Substitutions in a minibinder against ribosomal protein uS8

The target was small ribosomal subunit protein uS8 from the endosymbiont GvMRE of Glomus versiforme.

Target sequence: MLTDPIADMFTCLRNANLRQKRAVSFPYSRFKLDICKKLEENNYLTEHWADENKRVIKVKIKYFNKDSLLHEVKRVSKPSQQIYLSLSQVKKKCLGRRTYLISTSQGLLTHHEALAKKIGGELIGFIS

Starting binder sequence: GRKLKILIERLEKILKEAKKIKDEKELKEKLEEFFEFGEKLGMFEFFRNYRLLVPEYDYKDLIELIKVMIKEVKELAAQ

Backbone model:
């Protein structure tokens, strides 16, 4: 059985949203911090912060009229089955109001950023 | 609600006109006007990701994007 810390992070976010918590924490990693930066930039979090001494990341979920934008938080590519998208596949499969997170040679990007840079990558997951 | 029905009607009109005109630049301009209208109705976050896709899309991709938007606004209205 392979561990999946990113799936664990996504589960923490989903559970926090279901319970309408304003803040949640999870174990630190640089990749999770990169994900938090993208979530904040796209209005899913009001802020995020790394506590280097305790090796955790803390985030505040952004709410509008008692609702957050985190209605769906899904892990797509998994350690047991990695999912990669070409540029053409990003364009055709990453439609709708979801924000897709794509790990590329240029770092972690949203699908909009990947399209603008004209590259594909590993489909980490999506939020909506 | 009434706002969602108005948005659906505007999108359907854009789709119908786009199929006749087949002009990518004009379609992008009509969509930008639509997104500004949606923003005034408090729907900025709902349309944000659609709006961000428009610059990278050609005519055929924009037609599909409009169809997806219509479907998703109808789903929201049905809630």
């Amino acid at each position: 059985m392979l561990t999946d810390p990113i799936a664990d992070m996504f589960t923490c976010l989903r559970n926090a949203n279901l319970r309408q918590k304003r803040a949640v924490s999870f174990p630190y990693s640089r990749f999770k911090l990169d994900i938090c930066k993208k979530l904040e930039e796209n209005n899913y979090l009001t802020e995020h912060w790394a506590d280097e001494n305790k090796r955790v990341i803390k985030v505040k979920i952004k709410y509008f009229n008692k609702d957050s934008l985190l209605h769906e938080v899904k892990r797509v590519s998994k350690p047991s089955q990695q999912i990669y998208l070409s540029l053409s596949q990003v364009k055709k499969k990453c439609l709708g109001r979801r924000t897709y997170l794509i790990s590329t040679s240029q770092g972690l990007l949203t699908h909009h950023e990947a399209l603008a840079k004209k590259i594909g990558g590993e489909l980490i997951g999506f939020i909506s | 609600g009434r706002k969602l029905k108005i948005l659906i009607e505007r999108l359907e009109k854009i789709l119908k006109e786009a199929k006749k005109i087949k002009d990518e630049k004009e379609l992008k301009e009509k969509l930008e006007e639509f997104f500004e209208f949606g923003e005034k109705l408090g729907m900025f976050e709902f349309f944000r990701n659609y709006r961000l896709l428009v610059p990278e899309y050609d005519y055929k991709d924009l037609i599909e994007l409009i169809k997806v938007m219509i479907k998703e606004v109808k789903e929201l209205a049905a809630q």

Every structure and every effect on binding described here came from a computational prediction, and none was measured.

The first step changed binder Glu56, which lay in helix 3 against target Leu115 and Ala116, to Asn. This likely made the binder neither tighter nor looser than the starting design, which remained the baseline, the design to be modified until a variant surpassed it. Asn touched the same two residues, suggesting that the negative charge was dispensable.

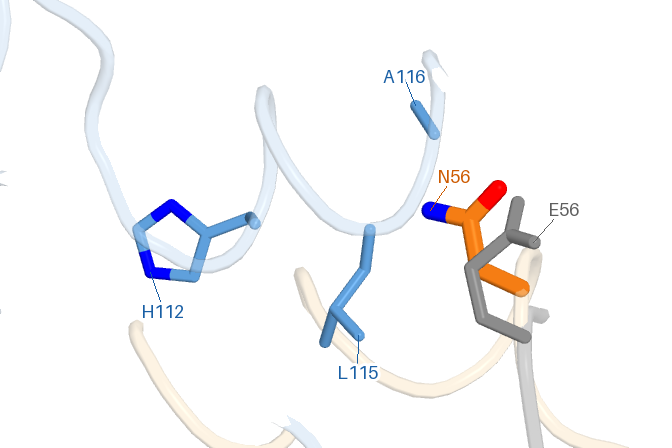
Glu56 to Asn, with the old side chain gray, the new one orange, and target His112, Leu115 and Ala116 blue. The close-ups each come from a single predicted structure, whose polar contacts are dashed; the description keeps to bonds found in a majority of the models.

The next step paired Tyr50 to Gln with Glu72 to Val. Tyr50, in helix 3, rested on target Gly96 and Arg97, while Glu72, in helix 4, formed a salt bridge with Arg97 and hydrogen-bonded to its backbone. Adding both substitutions was expected to weaken binding. The variant could not be placed reliably on the target. Valine cannot make those polar contacts, but neither substitution was tested alone.

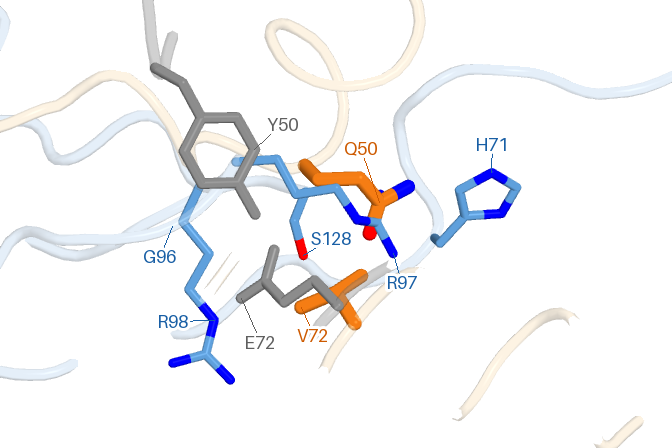
Tyr50 to Gln and Glu72 to Val, laid onto the earlier pose near target Gly96, Arg97 and Arg98.

Binder Tyr50 to Ser then removed the ring from target Gly96 and Arg97. The model suggested that affinity stayed where it was. Serine only grazed those residues, while binder Glu72 settled against both and lost its salt bridge. The ring appeared replaceable, perhaps because Glu72 compensated.

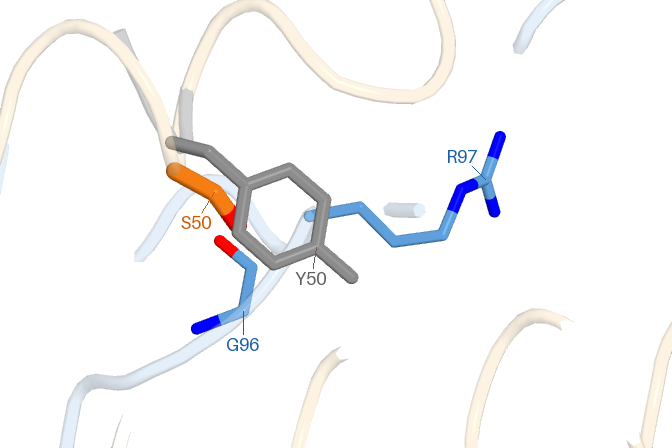
Tyr50 to Ser beside target Gly96 and Arg97.

Glu45 to Phe and Asn49 to Thr came together in helix 3. Glu45 hydrogen-bonded to target Asn43, and Asn49 to target Thr99, His112 and the backbone of Arg97 and Arg98. Predicted association was disfavored relative to the baseline, and no dependable pose emerged. Threonine probably could not reproduce the amide's network, although its effect could not be separated from that of Phe45.

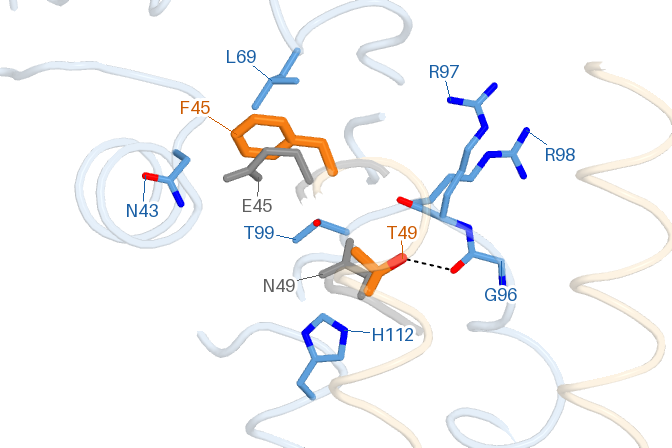
Glu45 to Phe and Asn49 to Thr near target Asn43, Arg97, Arg98, Thr99 and His112.

Binder Leu52, leaning from helix 3 onto target His112, was changed to Ser. In this variant the modelled interaction was weakened. Its placement was uncertain, but a small polar side chain would plausibly cover the histidine ring less well.

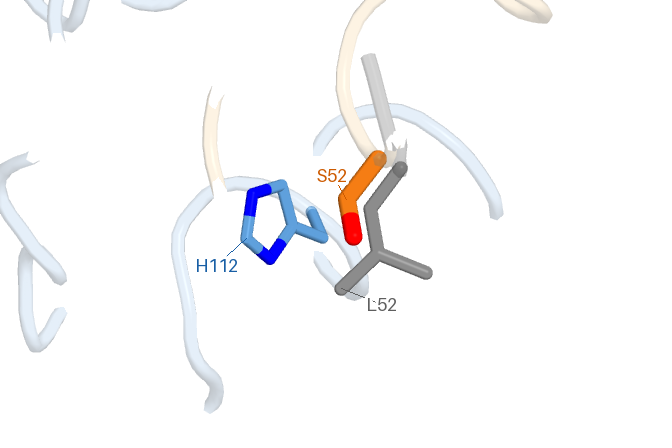
Leu52 to Ser beside target His112.

Binder Glu45 to Ala shortened the side chain that hydrogen-bonded to target Asn43. The computed bond with the target was weaker than in the baseline. No trustworthy pose resulted; alanine may have been too short to reach this patch.

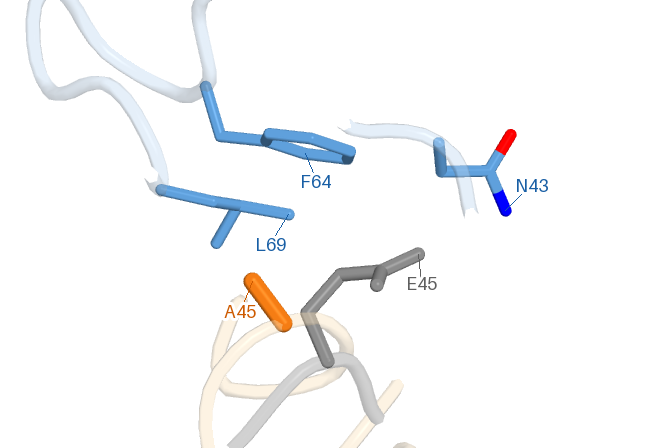
Glu45 to Ala near target Asn43, Phe64 and Leu69.

Binder Tyr50, over target Gly96 and Arg97, was next changed to Arg. This likely made a looser binder, and the model settled on no clear arrangement. Since serine had been tolerated, the probable trouble was a positive charge beside target Arg97 rather than loss of the ring.

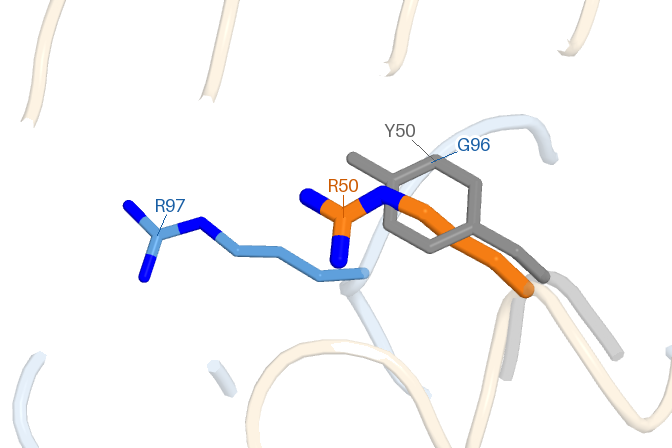
Tyr50 to Arg beside target Gly96 and Arg97.

Glu45 to Ala returned alongside Phe46 to Gln, altering helix 3 residues that touched target Asn43 and Arg97, respectively. Adding the pair was expected to make binding weaker, and the contacts could not be assigned. Ala45 alone had already been unfavorable, so this said little about Phe46.

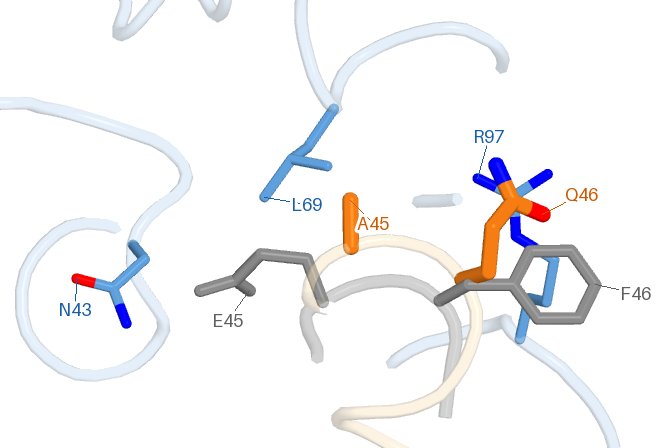
Glu45 to Ala and Phe46 to Gln near target Asn43, Leu69 and Arg97.

Tyr57 to Trp altered the binder loop between helices 3 and 4, where tyrosine lay against target Lys91 and Leu95 and hydrogen-bonded to the Lys91 backbone. The model suggested lower affinity than before and offered no reliable pose. Tryptophan is bulkier and lacks the hydroxyl, and either difference could have mattered.

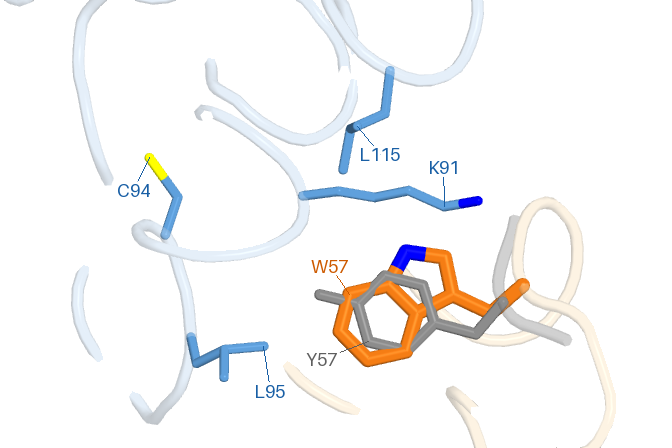
Tyr57 to Trp among target Lys91, Cys94, Leu95 and Leu115.

Another step combined Leu53 to Phe in helix 3 with Val68 to Ile in helix 4. Leu53 contacted target His112, while Val68 brushed target Leu95 and Gly96. Association was predicted to be less favorable than for the baseline, with the geometry left unresolved. Both side chains grew, so crowding at either was possible.

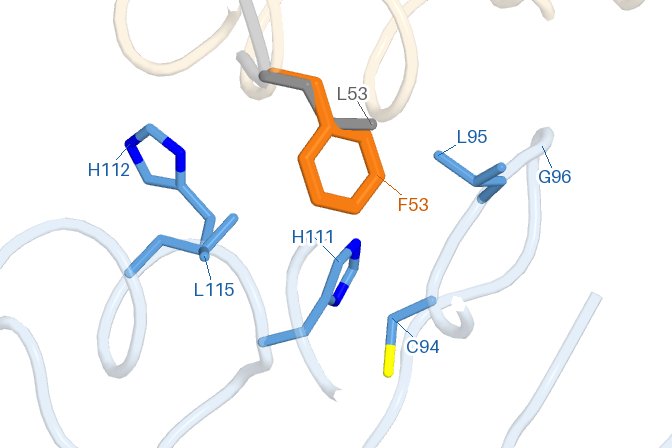
Leu53 to Phe near target Leu95, His112 and Leu115.

Binder Glu56, against target Leu115 and Ala116, was then changed to Tyr. The predicted interaction was strengthened, and this variant became the baseline. Tyrosine kept the same partners, although binder Glu72 lost its salt bridge to target Arg97. An aromatic ring probably covered this nonpolar patch better than Glu or Asn.

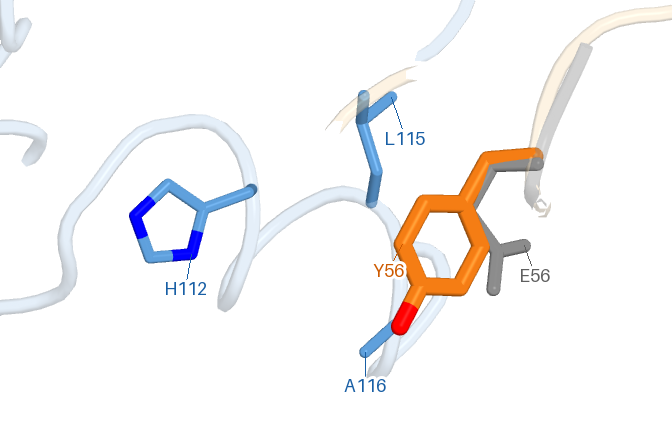
Glu56 to Tyr beside target His112, Leu115 and Ala116.

Leu53 to Ile reshaped a binder side chain that now touched target Leu95 and His112. The modelled bond with the target was stronger than in the baseline, and Ile53 was kept. It contacted target His112 and Leu115, while binder Tyr57 also reached Leu115 and binder Arg48 packed against target Asn42. Branching closer to the backbone may have fitted this surface better at the same size.

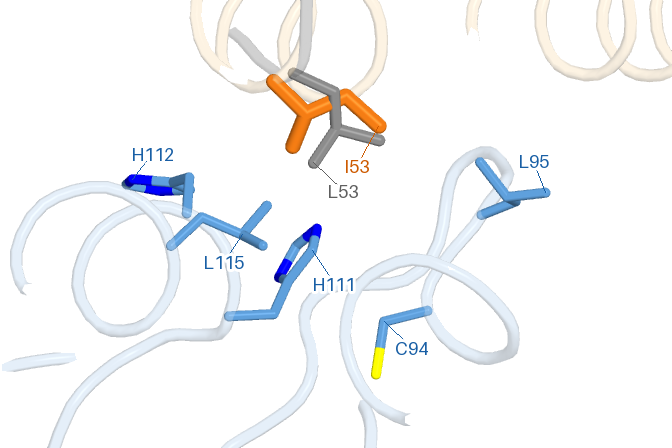
Leu53 to Ile among target Leu95, His112 and Leu115.

Leu27 to Val in helix 2 accompanied Asp61 to His in helix 4. Leu27 had no consistent target contact, and Asp61 by now only skimmed target Lys91. The pair likely made a tighter binder, and both were carried forward. His61 lay against Lys91, binder Ile53 gained contact with target Leu95, and Val27 still had no steady partner. Histidine packing along the lysine was a plausible cause, but an indirect effect of Val27 could not be excluded.

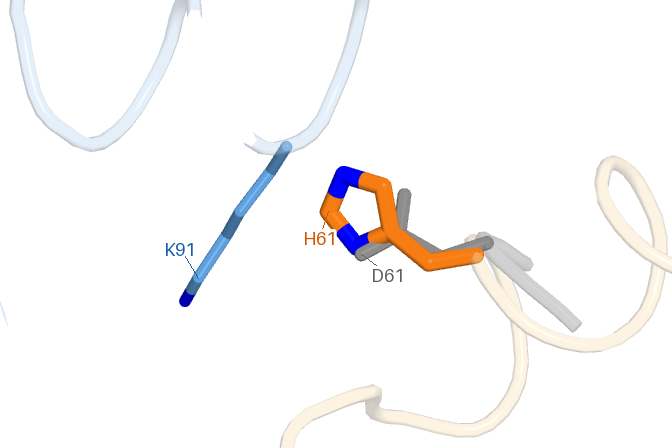
Asp61 to His beside target Lys91.

Binder Ile53, nestled among target Leu95, His112 and Leu115, was changed to Met. This was expected to make binding much weaker, so Ile53 stayed. Methionine traded target Leu95 for His111, binder Leu65 and Val68 also lost Leu95, and binder His61 lost target Lys91. The longer, unbranched chain seemed to have shifted helix 4 away from its partners.

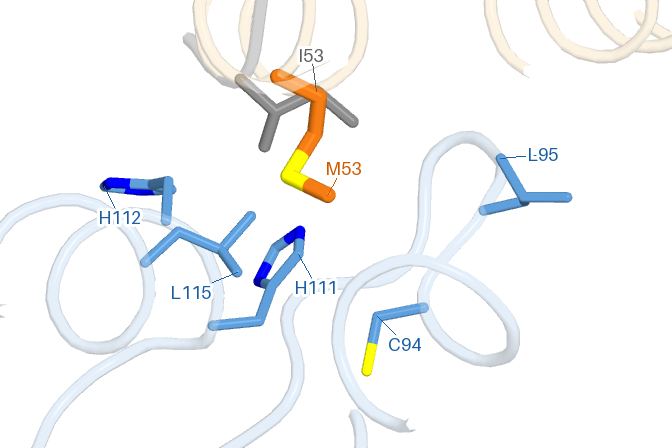
Ile53 to Met among target Leu95, His111, His112 and Leu115.

Leu76 to Glu put a charge at a helix 4 position with no lasting target contact. The model suggested unchanged affinity, and the baseline stood. Glu76 formed a salt bridge with target Arg97, perhaps gaining only about what it cost to strip water from the charges.

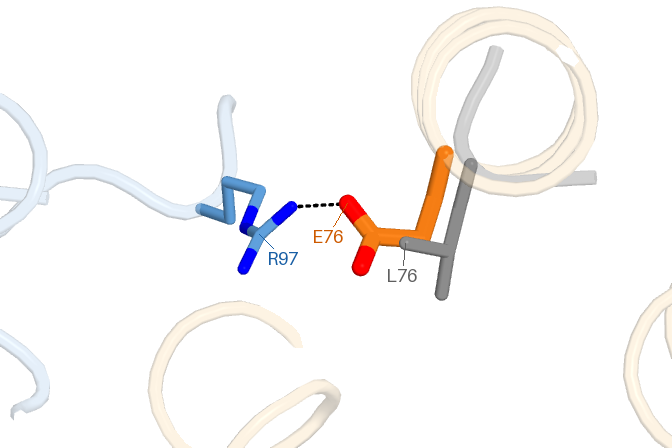
Leu76 to Glu near target Arg97.

Phe46 to Trp enlarged a binder ring resting on target Arg97. Predicted association was on par with the baseline, so Phe46 remained. Trp46 kept the packing and added a hydrogen bond to Arg97 through its own backbone, but the smaller ring apparently sufficed.

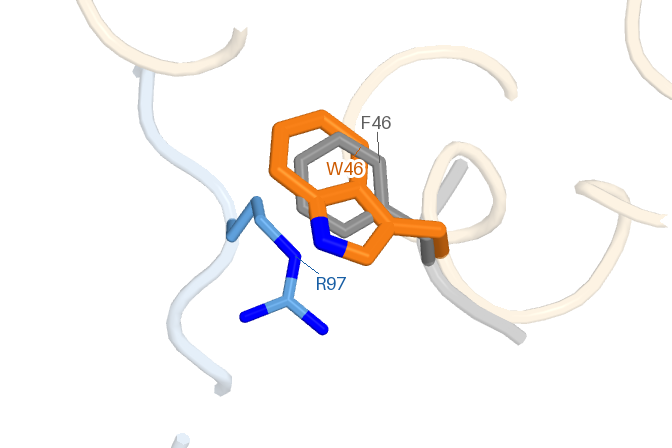
Phe46 to Trp beside target Arg97.

Binder Glu45, hydrogen-bonded to target Asn43, was changed to Met. The computed interaction was preserved, and the substitution was not adopted. Methionine packed against Asn43, and binder Asn49 gained contact with target His111. Together with the alanine result, this suggested that reach mattered more than charge.

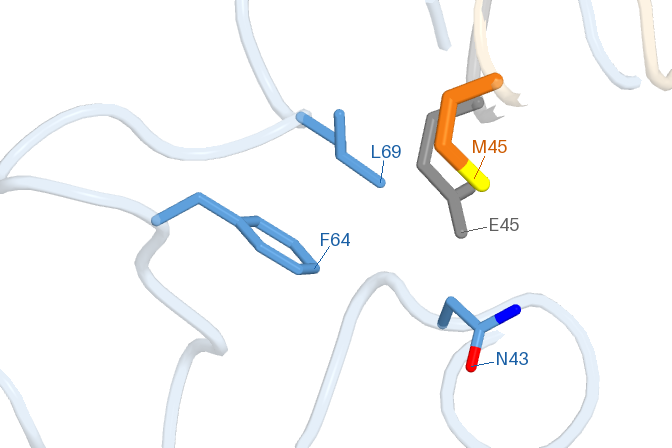
Glu45 to Met near target Asn43, Phe64 and Leu69.

Leu65 to Val shortened a helix 4 side chain lying against target Leu95. The predicted bond with the target was stronger than before, and Val65 joined the baseline. Valine made only glancing contact with Leu95, so the contacts did not explain the gain.

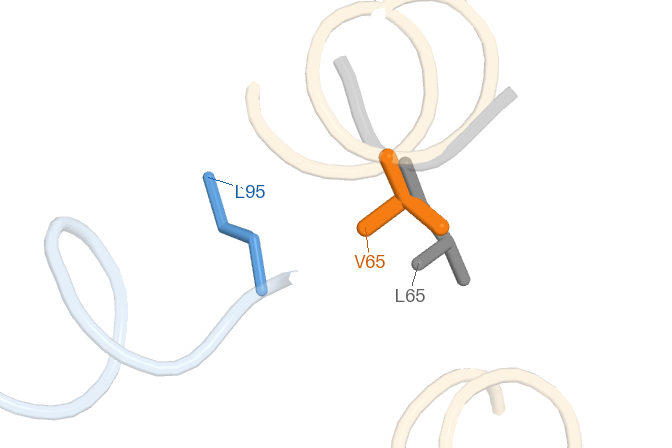
Leu65 to Val beside target Leu95.

Binder Glu45, now only grazing target Asn43 and Leu69, was changed to Tyr. This likely left the binder neither tighter nor looser, and Glu45 was retained. Tyrosine spread across target Asn43, Phe64 and Leu69, but extra coverage there seemed to add little.

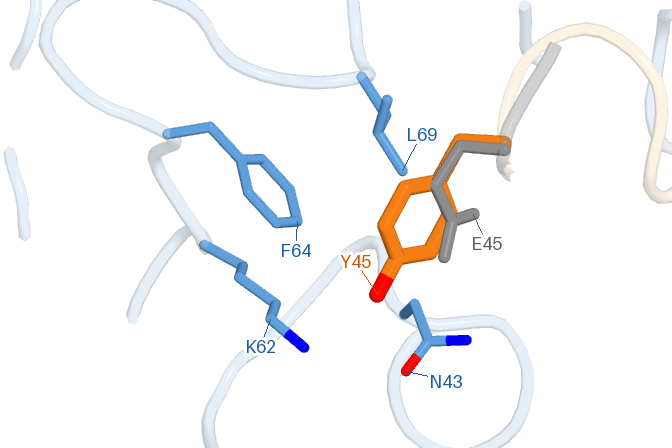
Glu45 to Tyr near target Asn43, Lys62, Phe64 and Leu69.

The best design carried Leu27 to Val, Leu53 to Ile, Glu56 to Tyr, Asp61 to His and Leu65 to Val. It was predicted to bind far better than the starting design, with a confidently modelled interface.

Final binder sequence: GRKLKILIERLEKILKEAKKIKDEKEVKEKLEEFFEFGEKLGMFEFFRNYRLIVPYYDYKHLIEVIKVMIKEVKELAAQ

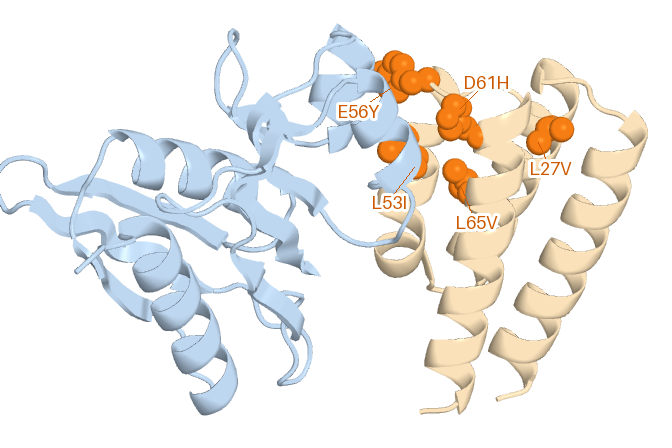
The final complex, with the target pale blue, the binder pale orange and the substituted side chains as orange spheres.

Overall, the predictions favored well-fitted nonpolar packing over target Leu95, His112, Leu115 and Ala116. On the binder this meant Leu52, a branched Ile53, an aromatic Tyr56 and the loop's Tyr57, which also hydrogen-bonded to the target Lys91 backbone. In helix 4 they favored the smaller Val65 and, as a pair with Val27 in helix 2, His61 against target Lys91. Polar contacts came from binder Asn49 and Glu72 around target Arg97, each changed only in an unfavorable pair, and from the untested binder Arg48 at target Asn42.

Binder position 45 accepted the long side chains of Glu, Met and Tyr, position 46 took Phe or Trp, and position 50 took Tyr or Ser. The predictions argued against trimming to Ala45 or Ser52, placing Arg50 beside target Arg97, enlarging the loop residue to Trp57 and, especially, swapping Ile53 for the flexible Met.